Engineer: The target is a DUF222 domain-containing protein from Actinomadura, possibly a single domain of it: MAQAETQPPDSDPHLADELKNEAADWLVGLALRCDDRGYVERWCLRIGNGLPPGHPLLGLSALCVGHLSRRFGVVSDEARALVEELAARCERDPSDVDGNALSGLEDVHSYAPRRP

The starting binder is a nanobody, numbered sequentially rather than by an antibody scheme: QVQLAETGGGLVQPGGARTLSCAASESISNMIFLGWYRQAPGKPRELVAEIYNNGSVNYGDSLKGRFTISRDNAANTVNLQMNNLAPEDTALYYCNALDLVSFRLFDYWGQGTQVTVSS

Here is the predicted structure of the unmutated complex.
């Protein structure tokens, strides 16, 4: 798979079916290898805003934004807000959002800090 | 299998308004997101709007605040209010929904409804 993926695919079930059987591995793979930061952020936002309390993909979506911050040095305001909210939910109730959200927040703060 | 059916398309004059509606064959209450995409002839499909299960929204970059997405879980619909329409908004508009079951993503699309803005 080429690192320089320049255009996001449409939401096409045939294009991603085998990866969608393992949604966690698929999302991590995007965060580590896809060069379209905006596309990966959109999927993190979809998953992190779309799942019920306790779902392990909630924390994972925040962790993946952390991966993007390490790779690109920047994340969107929307992706940052997602990670901040998920981390706050973890702090209030770790059974709601797991500790991956705190790891994601650490990465965002370390690698994509807000400009003062 | 979820089926999505769009209504509300048609011809509209420049500056006009239109509401598109999408009815789902199954409950939308637990969908990860619902959304609208559009495709003009010869162009790639582009995001118009998405609304997530927690109520957050995301709009495509080129819409200039003219469009508003909303969902009605009781009516099992997602709606797109379009204002101040221009010829560049002419496109086939598709309803889209994403569901997650047992760590598998399921992506559903409607057949589309045409919006044509006269020039």

How does it sit?

Analyst: All structures and binding outcomes here are computed predictions, untested by experiment. Target Arg46 forms a salt bridge with binder Glu50 and a hydrogen bond with Tyr37, while the binder's Ile32, Phe33 and Tyr52 surround it. Asn54 in CDR2 hydrogen-bonds to target Asn49. CDR3 covers a largely hydrophobic target patch including Ala23, Trp26, Trp43 and Leu57.

Engineer: Does editing binder Tyr52 to Leu give better affinity?

Analyst: No, predicted affinity is far poorer. Leucine still touches target Arg46 and Asn49, but binder Leu100 loses target His55. The broad aromatic ring may fit this surface better.

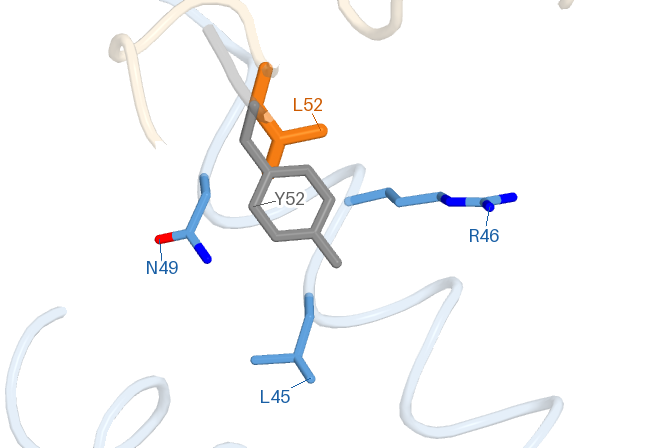
Tyr52 to Leu, with the old side chain gray, the new one orange, and target Leu45, Arg46 and Asn49 blue. Throughout, dashed lines are the polar contacts of just the one model drawn; some don't hold up in repeat predictions, and the text doesn't count them.

Engineer: Is Asn53 to Asp deleterious to binding?

Analyst: Yes, severely so in the prediction. Asn53 rests against target Gly50, and the variant has no reliable pose. The shapes are similar, so the negative charge may be responsible.

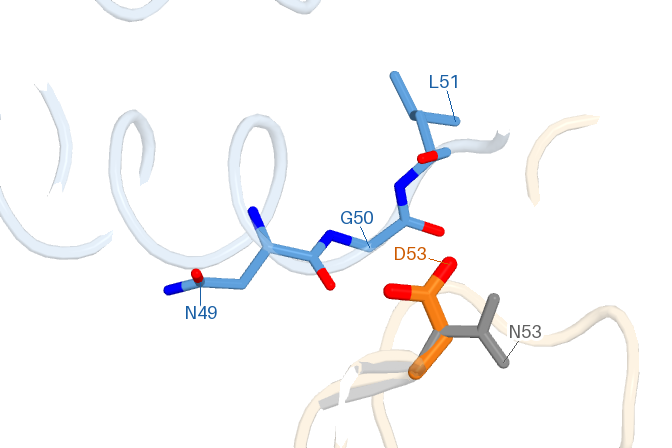
Asn53 to Asp, overlaid on the earlier pose near target Asn49, Gly50 and Leu51.

Engineer: Do Ile32 to Met, Tyr52 to Leu and Phe103 to Trp strengthen the hold?

Analyst: No, modelled binding gets much weaker. The original residues touch target Gly50, Arg46 and Leu57, among others, but the variant cannot be placed with confidence. Leu52 already hurts alone, so the other edits' effects are unknown.

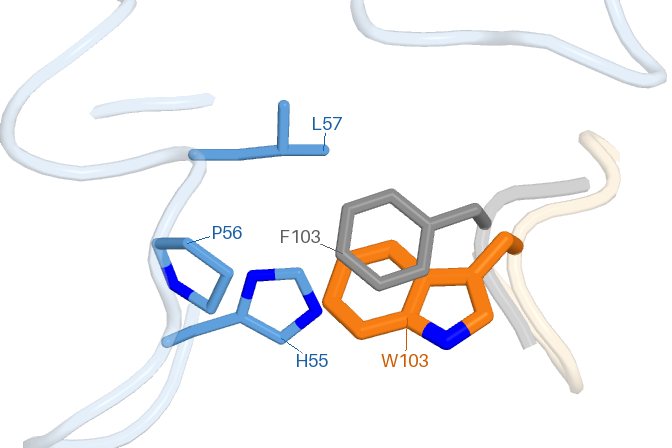
Phe103 to Trp, overlaid on the earlier pose near target His55, Pro56 and Leu57.

Engineer: Tighter or looser after Arg104 to Leu?

Analyst: Looser, as predicted. This CDR3 arginine only grazes target Lys20. Leucine gains target Leu19, but the binder shifts and its Leu100 leaves target His55, which may outweigh the gain.

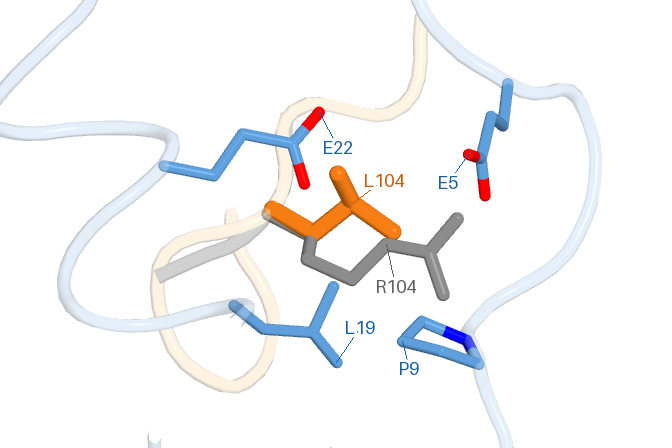
Arg104 to Leu near target Leu19 and Glu22, with the old binder overlaid on the new pose.

Engineer: Do Ser56 to Arg and Phe103 to Met improve affinity?

Analyst: Yes, predicted affinity is far better, making this the incumbent. Ser56 hardly reaches target Asn49, whereas the long, positive arginine hydrogen-bonds to it and forms a salt bridge with target Glu85. Met103 keeps the backbone hydrogen bond to target Ala23 and contact with Leu57, giving up His55 and Pro56. The pose moves, and binder Ile32 leaves target Gly50. The salt bridge is a plausible cause, but this step isolates neither edit.

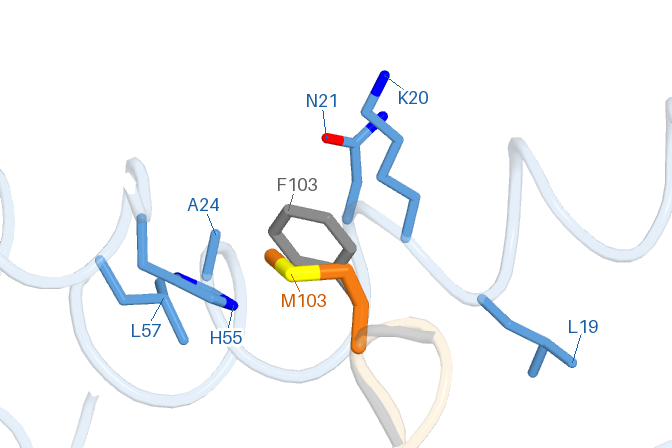
Phe103 to Met near target His55 and Leu57, with the old binder overlaid on the new pose.

Engineer: Is Phe33 to Trp deleterious?

Analyst: Yes, it is predicted to be strongly deleterious. In the incumbent, this CDR1 ring lies against target Trp43 and Arg46. Tryptophan keeps only Arg46, and despite new packing elsewhere, binder Glu50 loses its salt bridge. The larger ring probably disturbs that arrangement.

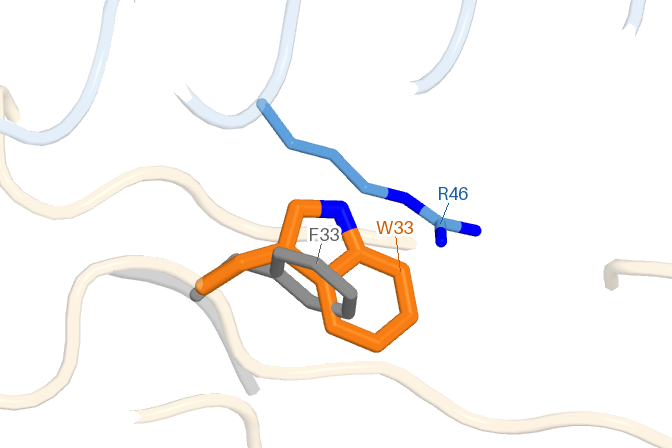
Phe33 to Trp beside target Arg46, with the old binder overlaid on the new pose.

Engineer: Does Phe33 to Arg strengthen binding?

Analyst: No, computed binding is much weaker, with no dependable pose. Replacing an aromatic ring with a positive charge beside target Arg46 could both cost packing and cause repulsion.

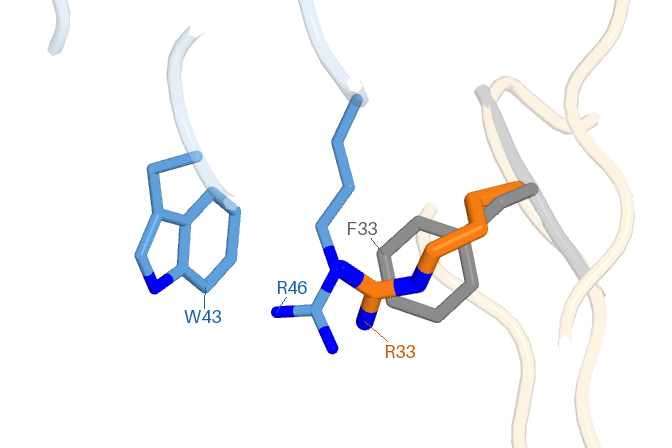
Phe33 to Arg, overlaid on the earlier pose near target Trp43 and Arg46.

Engineer: Tighter or looser with Tyr52 to Ile, Asn54 to Thr and Tyr108 to Leu?

Analyst: Much looser in the prediction, and the placement is uncertain. Binder Tyr52 and Asn54 both engage target Asn49, while Tyr108 has no consistent contact. That suggests the CDR2 edits are responsible, without proving it.

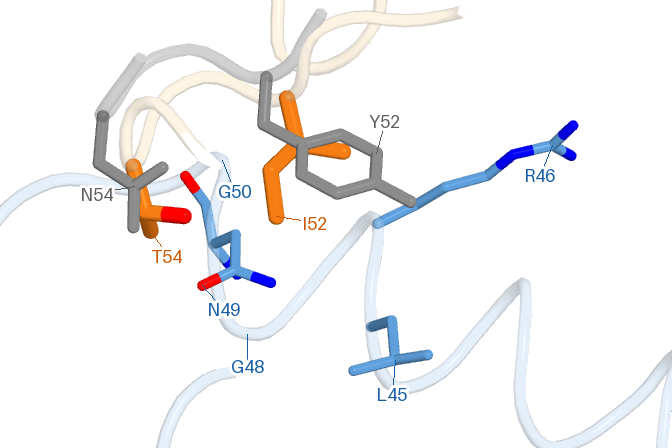
Tyr52 to Ile and Asn54 to Thr, overlaid on the earlier pose near target Arg46 and Asn49.

Engineer: Does Arg104 to Gly give better affinity than the incumbent has?

Analyst: No, expected affinity is far poorer. Arg104 now leans on target Leu19, whereas glycine merely brushes Lys20 and Asn21. The pose shifts, and binder Leu105 gains a backbone hydrogen bond to target Lys20. Glycine may nevertheless leave CDR3 too flexible.

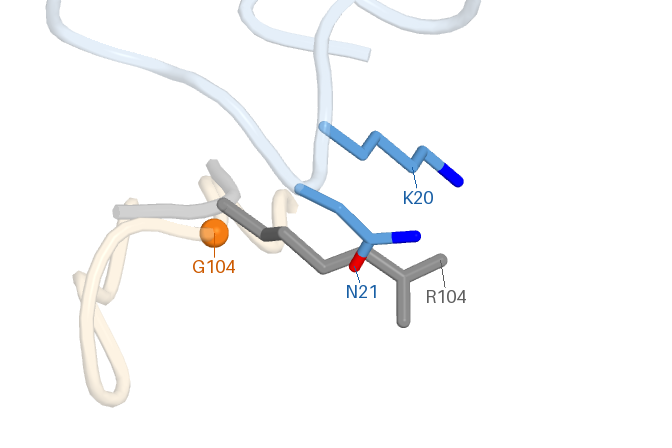
Arg104 to Gly near target Lys20 and Asn21, with the old binder overlaid on the new pose.

Engineer: Are Leu100 to Arg, Arg104 to Lys and Phe106 to Arg deleterious together?

Analyst: Yes, modelled binding suffers. Position 100 trades packing against target Leu51 and His55 for Pro52 and a hydrogen bond to the Gly50 backbone. Lys104 loses target Leu19, and position 106 still lacks a stable partner. As the binder moves, its Met103 loses target Ala23 and Leu57, so loosened CDR3 packing may be the cost.

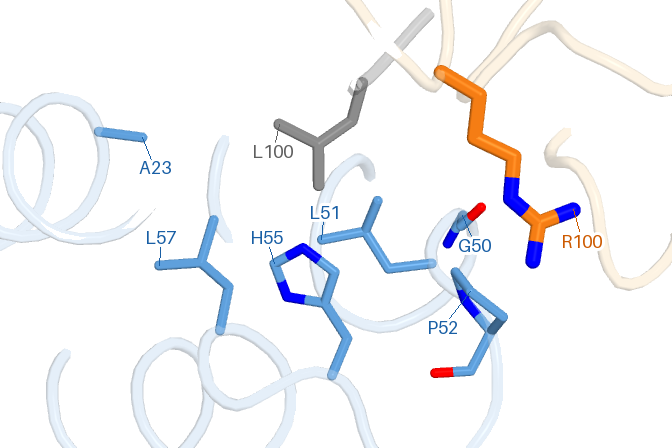
Leu100 to Arg near target Gly50, Leu51, Pro52 and His55.

Engineer: Do Asn54 to Leu, Ser102 to Val and Phe106 to Ser strengthen the hold?

Analyst: No, the predicted hold is far weaker, and no trustworthy pose emerges. Of these, only Asn54 steadily contacts the target. Leucine cannot make a side-chain hydrogen bond to target Asn49, though the CDR3 edits could also contribute.

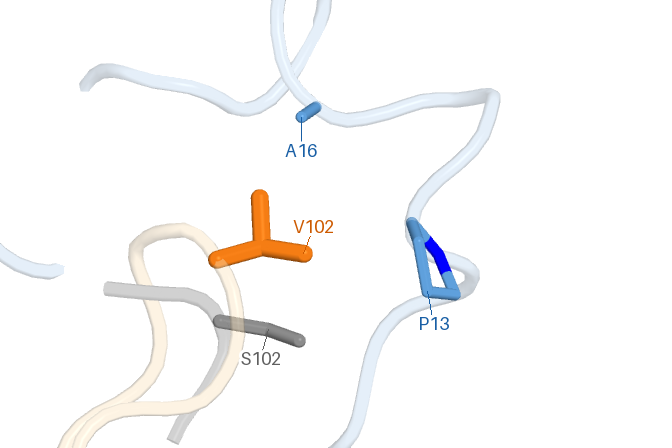
Ser102 to Val, with target Pro13 and Ala16.

Engineer: Tighter or looser after Ser102 to Trp and Met103 to Tyr?

Analyst: Far looser, as modelled. In a shifted pose, position 102, previously without a steady partner, gains a backbone hydrogen bond with target His55. Tyr103 keeps target Ala23 and Leu57 and adds Ala24 and Pro56. These contacts do not explain the loss.

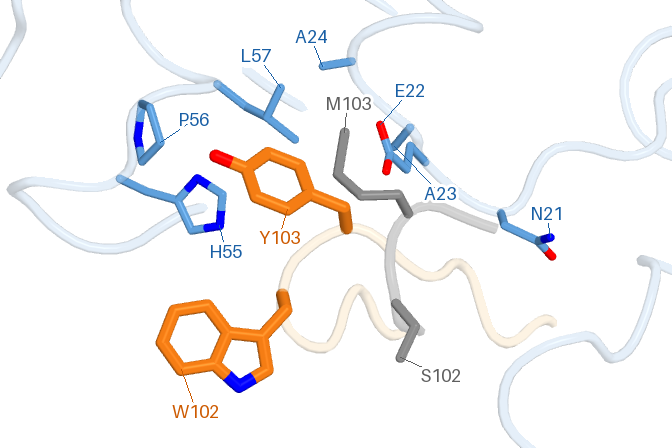
Met103 to Tyr and Ser102 to Trp near target Ala23, Ala24, His55, Pro56 and Leu57.

Engineer: Does Leu105 to Phe give better affinity?

Analyst: Yes, predicted affinity improves, and Phe105 joins the incumbent. Leucine touches target Ala23 and Trp26, and phenylalanine adds Lys20 and Ile47, probably filling the hydrophobic patch more fully. The binder also resettles: its Phe33 and Tyr37 meet target His14, and its Ile32 trades target Arg46 for Gly50.

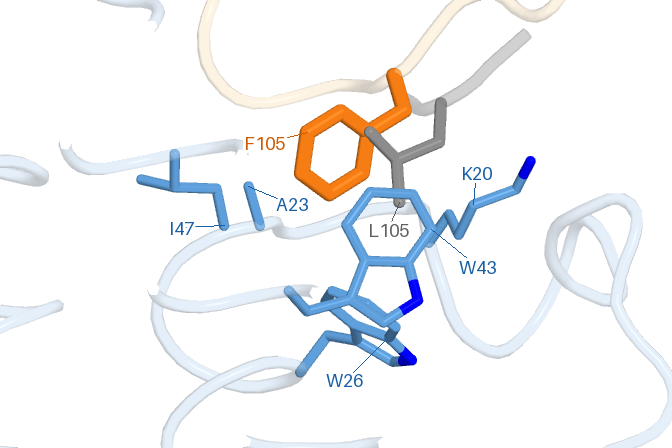
Leu105 to Phe among target Lys20, Ala23, Trp26, Trp43 and Ile47.

Engineer: Are Asn54 to Asp and Arg56 to Leu deleterious?

Analyst: Yes, computed binding falls sharply. Asp54 retains the backbone hydrogen bond to target Asn49 but loses the other one. Leu56 gives up its bonds to target Asn49 and Glu85. The pose shifts, and new packing on target Leu15 and Leu45 apparently cannot replace that polar network.

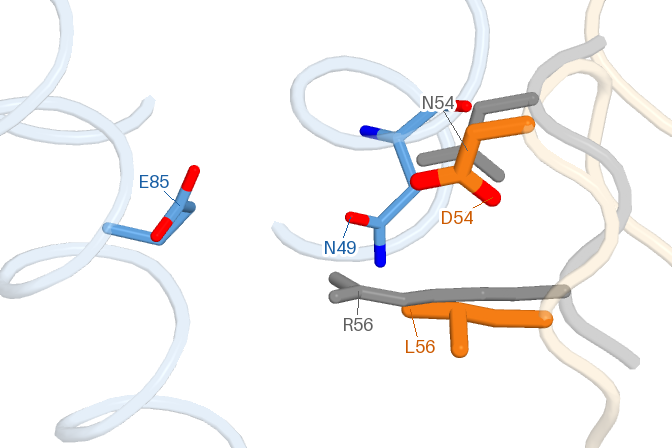
Asn54 to Asp and Arg56 to Leu, with target Asn49 and Glu85.

Engineer: Do Ile32 to Val, Asn53 to Arg and Asn58 to Gly strengthen binding?

Analyst: Yes, predicted binding strengthens, and all three carry forward. Arg53 reaches beyond target Gly50 to Leu51 and Pro52, while the smaller Val32 keeps Gly50 and releases Leu51. Gly58 drops a faint contact with target Arg42, which binder Leu47 now touches, and binder Phe105 gains target Trp43. Arginine's long chain may supply useful packing, but the step cannot apportion credit.

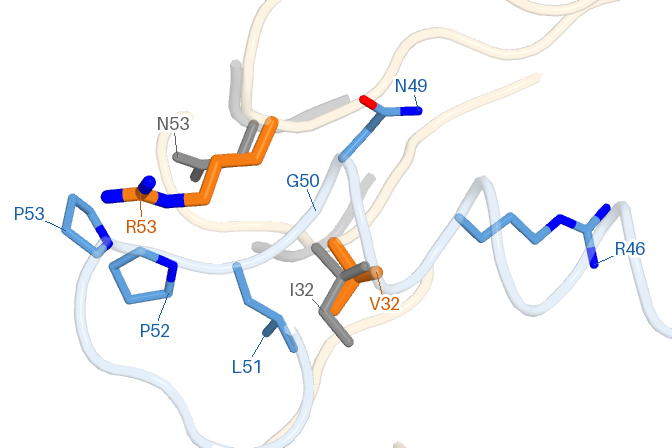
Asn53 to Arg and Ile32 to Val near target Gly50, Leu51 and Pro52.

Engineer: Tighter or looser after Phe105 to Tyr?

Analyst: Neither, really: predicted binding is about equal, so the incumbent stays. Tyrosine keeps target Ala23, Trp26, Trp43 and Ile47 and adds Leu15. The shared ring seems to do the work, with the hydroxyl tolerated.

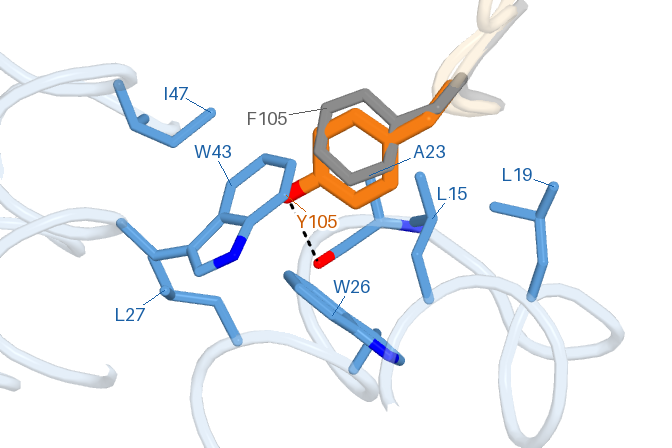
Phe105 to Tyr among target Leu15, Ala23, Trp26, Trp43 and Ile47.

Engineer: Which design is best overall?

Analyst: The one carrying Val32, Arg53, Arg56, Gly58, Met103 and Phe105. It has a confidently modelled interface and far better predicted binding than the start: QVQLAETGGGLVQPGGARTLSCAASESISNMVFLGWYRQAPGKPRELVAEIYRNGRVGYGDSLKGRFTISRDNAANTVNLQMNNLAPEDTALYYCNALDLVSMRFFDYWGQGTQVTVSS

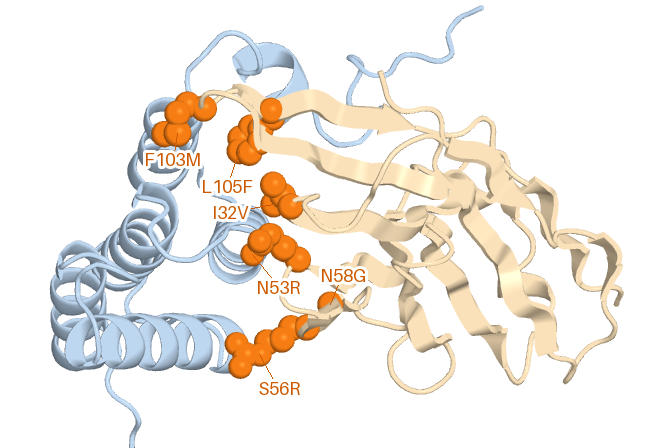
The final complex, with the target pale blue, the binder pale orange and side chains that differ from the start as orange spheres.

Engineer: What does this target want from a binder?

Analyst: The predictions favor enclosing target Arg46 with the binder's aromatic Phe33 and Tyr52, hydrogen-bonding Tyr37 and acidic Glu50. They favor polar partners for target Asn49 and Glu85, supplied by Asn54 and Arg56, with Arg53 lying over target Gly50 to Pro52, although neither arginine is tested alone. In CDR3 they favor hydrophobic Leu98, Leu100 and Met103, a backbone hydrogen bond to target Ala23, and Phe or Tyr at 105 against target Trp26, Trp43 and Ile47.

On the binder, they disfavor Trp or Arg at 33, Leu at 52, Aspartate at 53, and Leu or Gly at 104. Combinations that replace Asn54, or put bulky aromatics at both 102 and 103, also fare poorly.